Student: The target is a STAS/SEC14 domain-containing protein from Pseudomonadota: MPAEILYRKDPEGLVFIYTGDVIGADIIGVNDKIADQKDCTYQISDFSRANSIKITPKELHRIAIQDCSIPEQYKLEKMAIIGNKAKYARLVDLYYTFAEIWVGKQRQYETRTFDTIEEANEWIGLK

The starting nanobody, numbered sequentially along its chain, is: QVQLQESGGGLVQAGGSLRLSCAASGNTDSINYIGWYRQAPGKEREFVAAIFYDDWTLYADSVKGRFTISRDNAKNTVYLQMNSLKPEDTAVYYCASNARRYWGQGTQVTVSS

In silico complex, binder last:
């Protein structure tokens, strides 16, 4: 099921809220629907309300390619991923491997994982 | 902790074959993938191939069709079969795991023309 997409202002940002049983196709499909992201300074992917997350290494590689294909002229500075880091440690490690090491080594934005939205907001600098 | 040890390097003629091994020990249940990297003199270390915990594989374009990565779970060992070797494949080959947290010592592969 596709994520709920929230558009925020002051500063501009995108929040993707995942619920229920999440598969790789749900995440891949969200990226297909986002056309105009050029002014957003942050993205938050919130999995904290998901019942389950089942993403294969192959699907996660495709997701990392999508994230790393964000045009260089966009204002994106920070991408936060929220979820149970201990429960999904394998996925966090693989996402870092793809996004930061194999695919995204030349990206202009930083990606970081958090257990809570409060931690993510603090890192991004939101009030 | 995970320890990785490469073996199987050596000198081989162009067009020849070589098989590298990466033996893993320690907390091997924590391994998400085993990847091979290589570093030629004067160049940066580059990705070669990887095998993931679900046996999905990924190859660099420069080796696709010539190299095959495989795993023997009973031995906690990953293999890199290198066929149709070229002088350009000459490098020190390293295995690594878990966001490059764990590295082997490296094994030299030299391909002569």
């Amino acid at each position: 099921m596709p994520a709920e997409i929230l558009y925020r202002k002051d500063p501009e940002g995108l929040v993707f809220i995942y619920t229920g049983d999440v598969i790789g196709a749900d995440i891949i499909g969200v990226n297909d629907k986002i056309a105009d992201q050029k002014d957003c300074t942050y993205q938050i992917s919130d999995f904290s309300r998901a019942n389950s997350i089942k993403i294969t290494p192959k699907e996660l590689h495709r997701i990392a390619i999508q994230d790393c294909s964000i045009p260089e002229q966009y204002k994106l500075e920070k991408m936060a991923i929220i979820g149970n880091k201990a429960k999904y440690a394998r996925l966090v490690d693989l996402y870092y491997t793809f996004a930061e090491i194999w695919v995204g080594k030349q990206r202009q934005y930083e990606t970081r994982t958090f257990d809570t939205i409060e931690e993510a907001n603090e890192w991004i600098g939101l009030k | 902790q995970v320890q990785l040890q490469e073996s199987g390097g050596g000198l081989v003629q162009a067009g020849g074959s070589l098989r590298l091994s990466c033996a893993a020990s320690g907390n091997t249940d924590s391994i998400n993938y085993i990847g091979w990297y290589r570093q030629a003199p004067g160049k940066e270390r580059e990705f070669v191939a990887a095998i993931f915990y679900d046996d999905w594989t990924l190859y660099a374009d420069s080796v696709k069709g010539r190299f095959t990565i495989s795993r023997d779970n009973a031995k906690n060992t990953v293999y890199l079969q290198m066929n149709s070797l070229k002088p350009e494949d000459t490098a020190v080959y390293y295995c690594a795991s878990n966001a490059r947290r764990y590295w082997g010592q490296g094994t030299q592969v030299t391909v002569s023309s």

Tutor: All structures and binding outcomes here are computed rather than measured.

Student: The first trial makes W56F and L58V in the binder's CDR2. Trp56 rests against target Pro57, Lys58, His61 and Phe98, and Leu58 against His61 and Trp102. What happens?

Tutor: The pair is expected to hurt badly. No reliable binding arrangement emerges, perhaps because both smaller side chains cover less of the target.

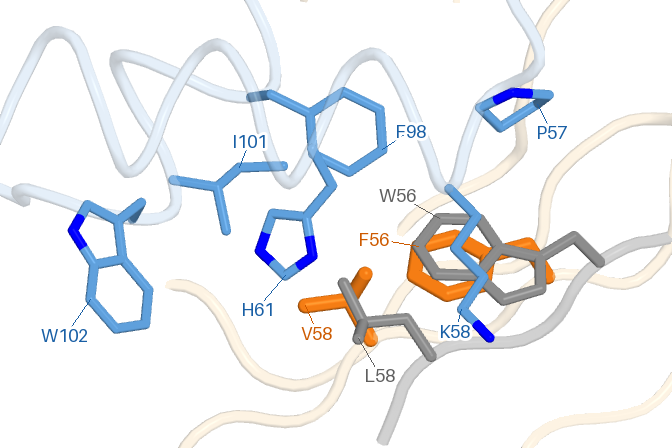
W56F and L58V near target Pro57, His61, Phe98 and Trp102, with old side chains gray, new ones orange and target residues blue. The close-ups each come from a single predicted structure, whose polar contacts are dashed; only those that persist from model to model count as bonds in the text.

Student: What about W56Y with A99S? In CDR3, Ala99 touches target Tyr96 and makes a backbone hydrogen bond with Thr97.

Tutor: This is a poorer predicted binder. Tyr56 keeps tryptophan's neighbors and hydrogen-bonds to target His61, while Ser99 bonds to Asp93 and Thr97. Binder Asn32 loses its bond to Asp93, so serine may be competing for that partner.

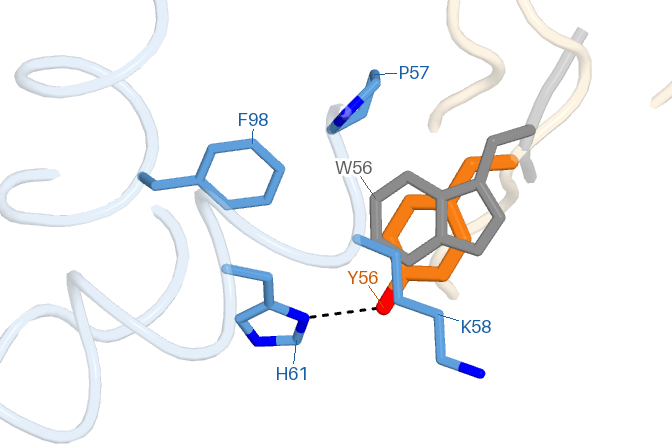
W56Y beside target Pro57, Lys58, His61 and Phe98.

Student: And D54G with L58T? Asp54, in CDR2, touches target Pro57, and Leu58 meets His61 and Trp102.

Tutor: They are predicted to be very harmful. The complex cannot be placed reliably. Glycine may loosen the loop, and threonine offers those rings less nonpolar surface.

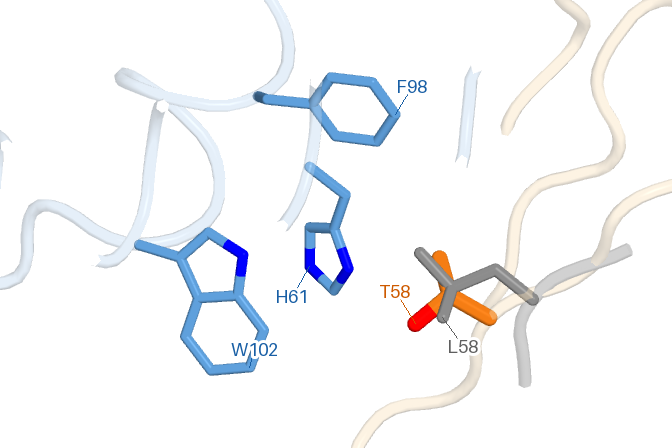
L58T near target His61, Phe98 and Trp102.

Student: Suppose D54Y and W56Q replace both of those residues beside target Pro57?

Tutor: That is expected to reduce affinity sharply. No dependable docking results. Losing the aromatic face at binder position 56 could be responsible, as could crowding at 54.

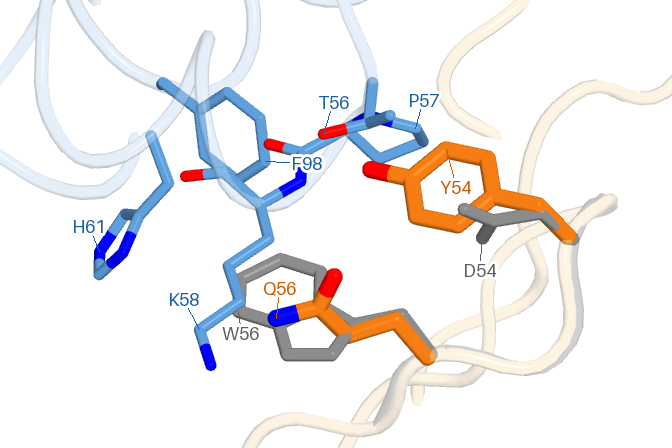
D54Y and W56Q, laid onto the earlier design's pose, near target Pro57, Lys58, His61 and Phe98.

Student: How about D54S with R100G? Asp54 contacts target Pro57, and CDR3's Arg100 lies against target Ile101.

Tutor: The result is a much poorer predicted binder. Its position on the target is uncertain. Glycine removes the long side chain that met Ile101 and may make CDR3 floppier, though serine could also contribute.

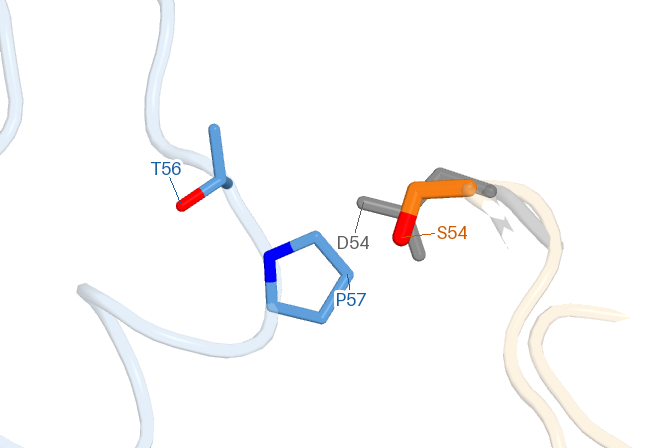
D54S near target Thr56 and Pro57.

Student: Next come D29R and A99N. CDR1's Asp29 only grazes target Arg90, and Ala99 meets Tyr96 and Thr97.

Tutor: These are expected to hurt. Arg29 still just brushes Arg90, bringing like charges near each other. Asn99 keeps the backbone bond to Thr97 but loses Tyr96. Either change might explain the decline.

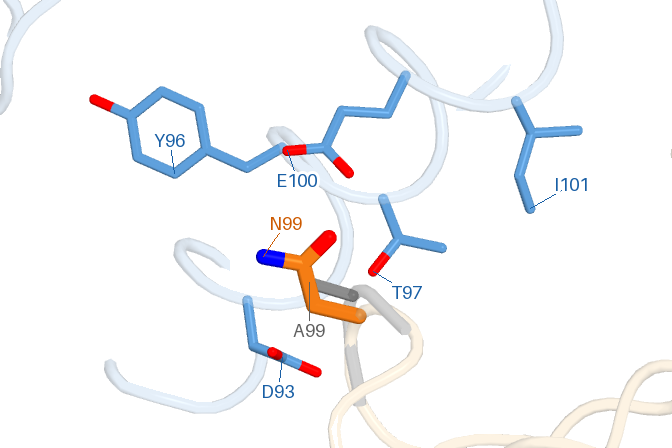
A99N near target Asp93, Tyr96 and Thr97.

Student: What of N32M and Y33E in CDR1? Asn32 hydrogen-bonds to target Arg90 and Asp93 and touches Leu94, while Tyr33 leans on Thr97 and Trp102.

Tutor: The pair is expected to help, and this becomes the best design so far. Met32 lies against target Arg90 and Leu94, and Glu33 against Leu94 and Trp102. Binder Ser30 gains a backbone bond to Arg90, while Ala99 trades its Thr97 bond for contact with Asp93. The loops may settle more comfortably, despite the lost hydrogen bonds.

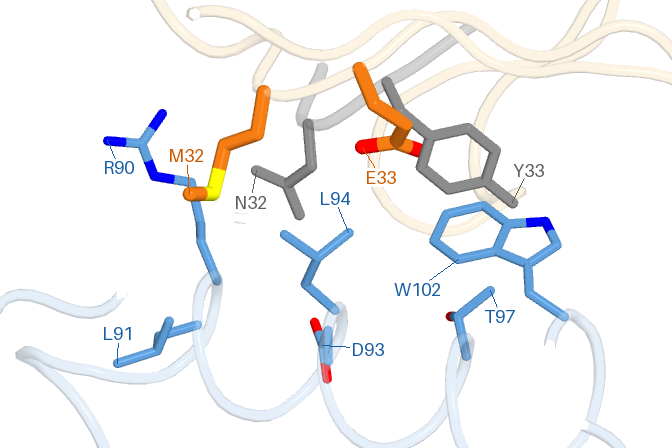
N32M and Y33E near target Arg90, Asp93, Leu94, Thr97 and Trp102.

Student: Building on that, what do S30N and M32R do? Ser30 has that bond to target Arg90, and Met32 contacts Arg90 and Leu94.

Tutor: They are expected to reduce affinity greatly. Asn30 touches Arg90 without the bond, and Arg32 only skims the target. Repulsion between the two arginines is a plausible cause.

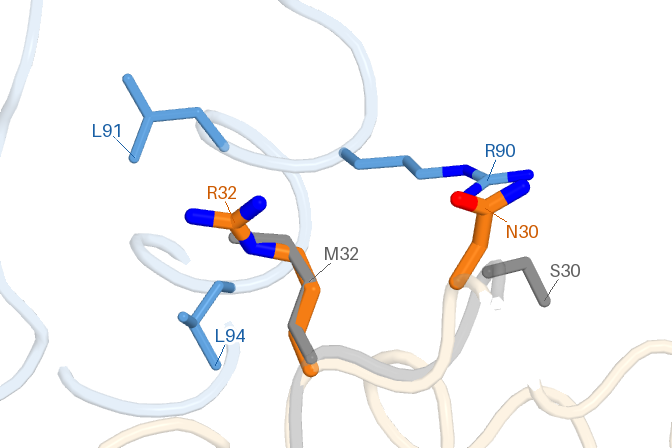
S30N and M32R near target Arg90, Leu91 and Leu94.

Student: And M32D with E33Y? Met32 sits against target Arg90 and Leu94, and Glu33 against Leu94 and Trp102.

Tutor: This is predicted to be harmful. Asp32 forms a salt bridge with Arg90 but loses Leu94. Tyr33 keeps glutamate's neighbors, and binder Ala99 leaves target Asp93. The returning ring may shift the fit enough to outweigh the charge pairing.

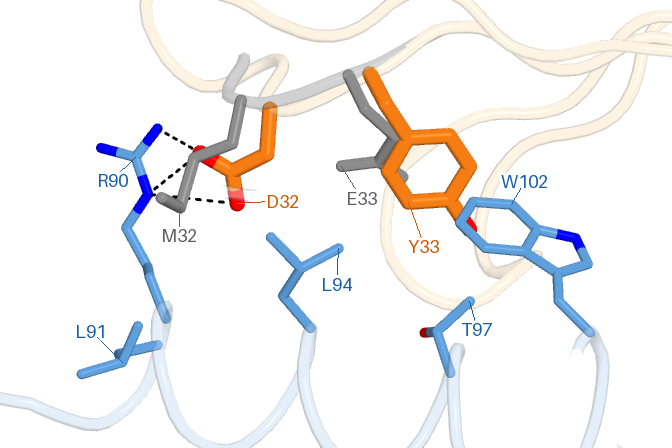
M32D and E33Y near target Arg90, Leu94 and Trp102.

Student: What about F52L with L58V? CDR2's Phe52 nestles among target Pro57, Leu94, Phe98 and Trp102, and Leu58 meets His61 and Trp102.

Tutor: That gives a far poorer predicted binder. Leu52 reaches the same residues, but probably fits them less well than a flat ring. The shorter Val58 loses His61.

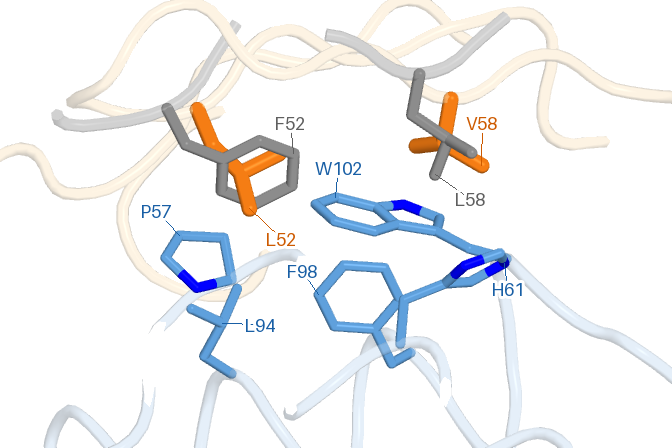
F52L and L58V near target Pro57, His61, Leu94, Phe98 and Trp102.

Student: Suppose M32D is paired with W56Y? Met32 touches target Arg90 and Leu94, and Trp56 covers Pro57, Lys58, His61 and Phe98.

Tutor: Together they are expected to enhance affinity, making this the best design so far. Asp32 bridges to Arg90 while keeping Leu94. Tyr56 hydrogen-bonds to His61 and gives up Phe98, which binder Leu58 now reaches. Both substitutions appeared earlier in unfavorable pairs, so their companions or surroundings probably mattered.

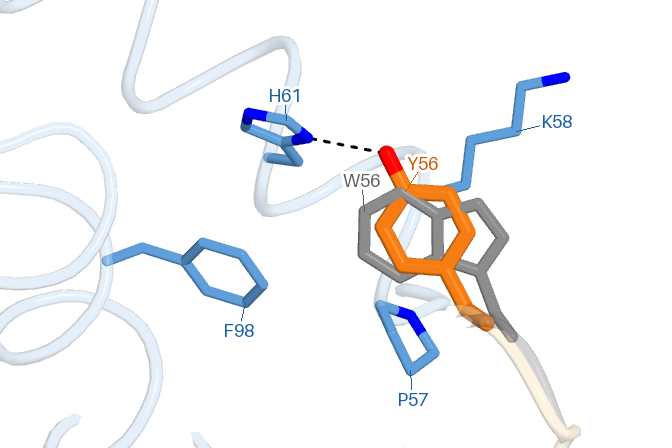
W56Y beside target Pro57, Lys58, His61 and Phe98.

Student: From there, what do D32E and Y56V do? Asp32 pairs with target Arg90, and Tyr56 bonds to His61 while touching Pro57 and Lys58.

Tutor: They are expected to hurt severely. No trustworthy complex emerges. Valine has neither the ring nor the hydroxyl, and glutamate, though still negative, may be too long.

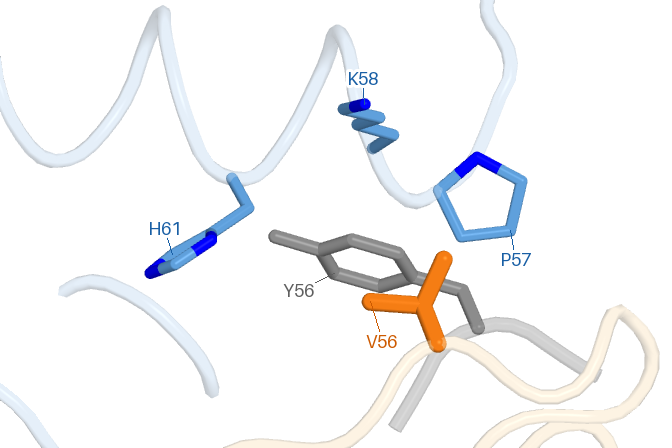
Y56V near target Pro57, Lys58 and His61.

Student: And Y56D with L58I? Both old residues meet target His61, and Leu58 also touches Phe98 and Trp102.

Tutor: This pair is predicted to be strongly harmful. Asp56 retains only target Lys58, Ile58 loses Phe98, and the binder's framework Tyr37 loses its hydrogen bond to Trp102. A charge seems a poor substitute for the ring here.

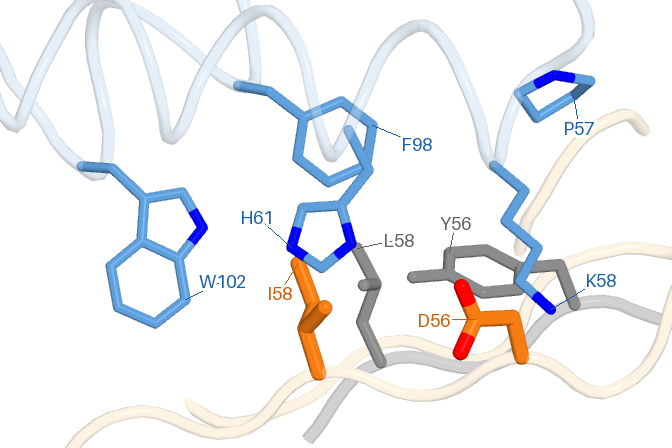
Y56D and L58I near target Pro57, Lys58, His61, Phe98 and Trp102.

Student: What if L58I comes with D54T, replacing the aspartate against target Pro57?

Tutor: The variant is a much poorer predicted binder. Thr54 scarcely reaches Pro57, binder Tyr53 loses it, and Ile58 loses target His61. Branching close to the backbone may distort this part of CDR2.

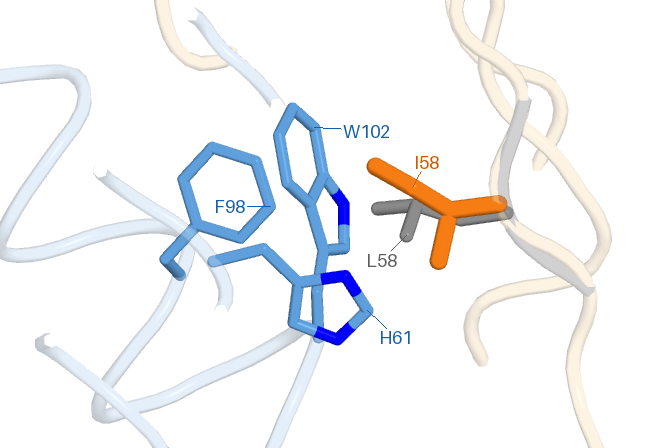
L58I near target His61, Phe98 and Trp102.

Student: How do E33Y and A99S fare? Glu33 now touches target Trp102, and Ala99 touches Asp93.

Tutor: They are expected to reduce affinity substantially. Tyr33 adds contact with target Leu94, but Ser99 makes only glancing contacts, and CDR3's Arg101 loses a salt bridge it has with Asp93. That loss may be the larger effect.

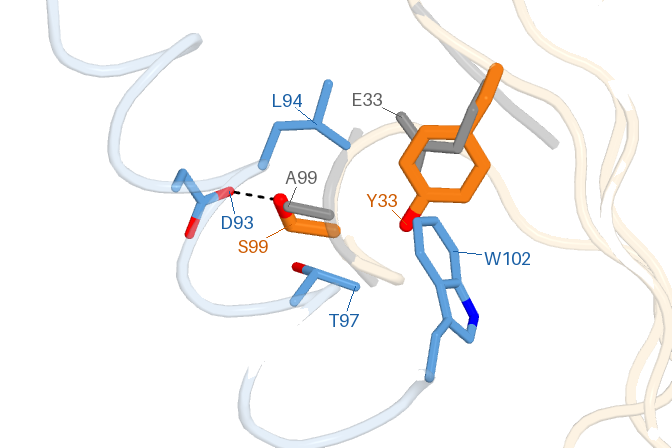
E33Y and A99S near target Asp93, Leu94, Thr97 and Trp102.

Student: What about F52L with Y53V? Both CDR2 rings touch target Pro57, and Phe52 also meets Phe98 and Trp102.

Tutor: These are predicted to be very harmful. Leu52 keeps those neighbors and adds target Leu94, while Val53 makes no lasting contact. Aromatic shape appears to matter more than simply reaching a residue.

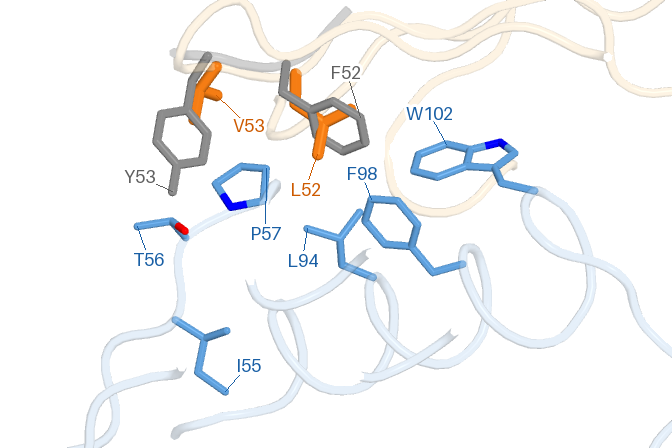
F52L and Y53V near target Pro57, Leu94, Phe98 and Trp102.

Student: And D32N with T57I? Asp32 engages target Arg90 and Leu94, while CDR2's Thr57 has no consistent partner.

Tutor: The pair is expected to hurt considerably. Asn32 keeps Leu94 but loses the salt bridge, and binder Ser30 loses its Arg90 bond too. Ile57 stays clear of the target, so the missing charge is the likelier cause, though an effect on loop shape is possible.

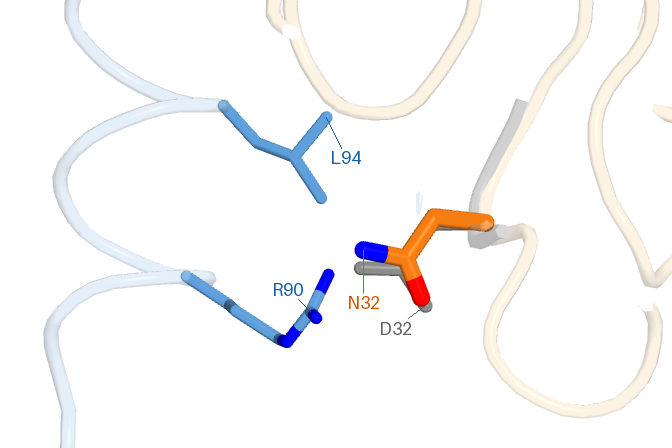
D32N near target Arg90 and Leu94.

Student: What follows from S30Q and A99W? Ser30 has a backbone bond to target Arg90, and Ala99 lies against Asp93.

Tutor: The design becomes a far poorer predicted binder. Gln30 preserves the bond. Trp99 spreads over target Arg90, Asp93 and Leu94, but binder Arg101 loses its salt bridge, possibly displaced by the bulky ring.

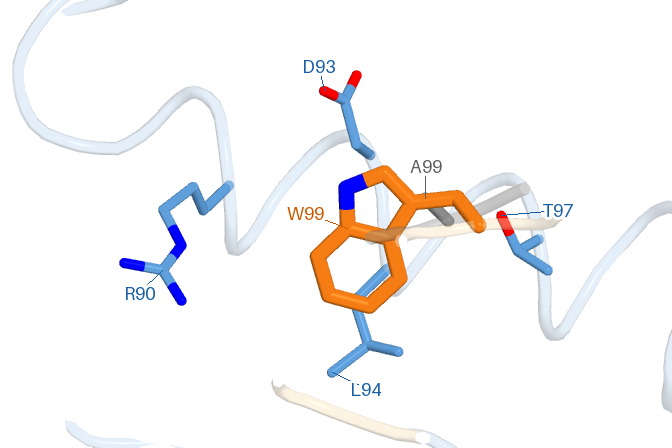
A99W near target Arg90, Asp93, Leu94 and Thr97.

Student: And E33H with R101K? Glu33 contacts target Trp102, and Arg101 pairs with Asp93.

Tutor: They are expected to reduce affinity markedly. His33 still touches Trp102, but Lys101 finds no stable partner, and binder Leu58 loses target His61. Arginine's reach and broad charged tip may matter beyond charge alone.

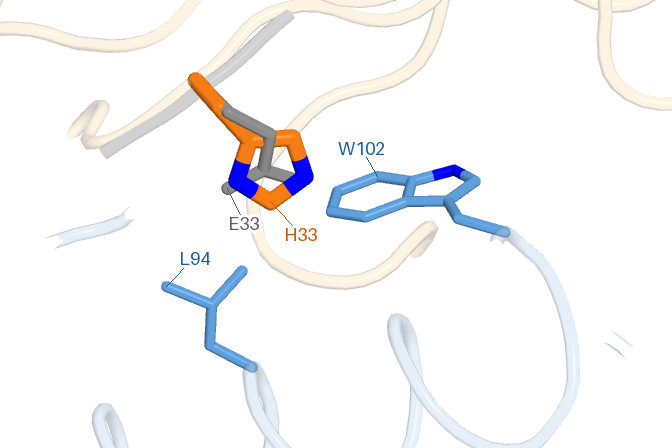
E33H near target Leu94 and Trp102.

Student: Which design comes out best overall?

Tutor: The one carrying N32D, Y33E and W56Y relative to the start. It is a far better predicted binder, with a confidently modelled interface: QVQLQESGGGLVQAGGSLRLSCAASGNTDSIDEIGWYRQAPGKEREFVAAIFYDDYTLYADSVKGRFTISRDNAKNTVYLQMNSLKPEDTAVYYCASNARRYWGQGTQVTVSS

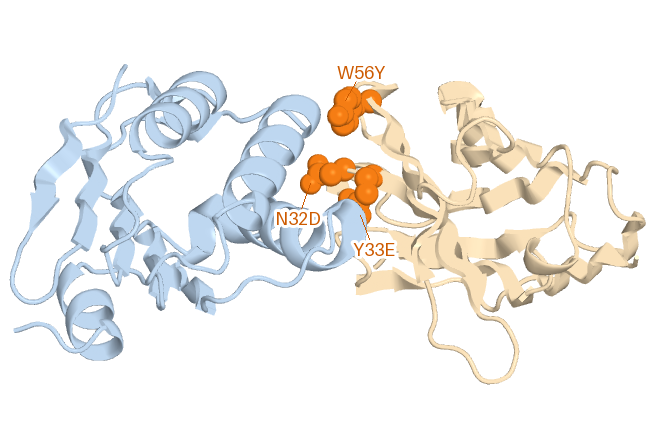
The whole final complex, with the target pale blue, the binder pale orange and side chains that differ from the start as orange spheres.

Student: So what does this target want from a binder?

Tutor: The predictions favor covering its Pro57, His61, Phe98 and Trp102 with aromatic binder residues Phe52, Tyr53 and Tyr56, plus Leu58. Tyr56 also offers His61 a hydrogen bond. Target Trp102 is further held by the binder's Glu33 and framework Tyr37 and Phe47, and target Ile101 by Arg100.

They also favor complementary charges: binder Asp32 for target Arg90, supported by Ser30's backbone bond, and binder Arg101 for target Asp93, with a small Ala99 nearby.

They disfavor positive charge near target Arg90 and, in the binder, losing the CDR2 rings, replacing Asp54, putting valine, threonine or isoleucine at 58, restoring a ring at 33, or enlarging 99. Since substitutions came in pairs, each single-position preference remains an inference.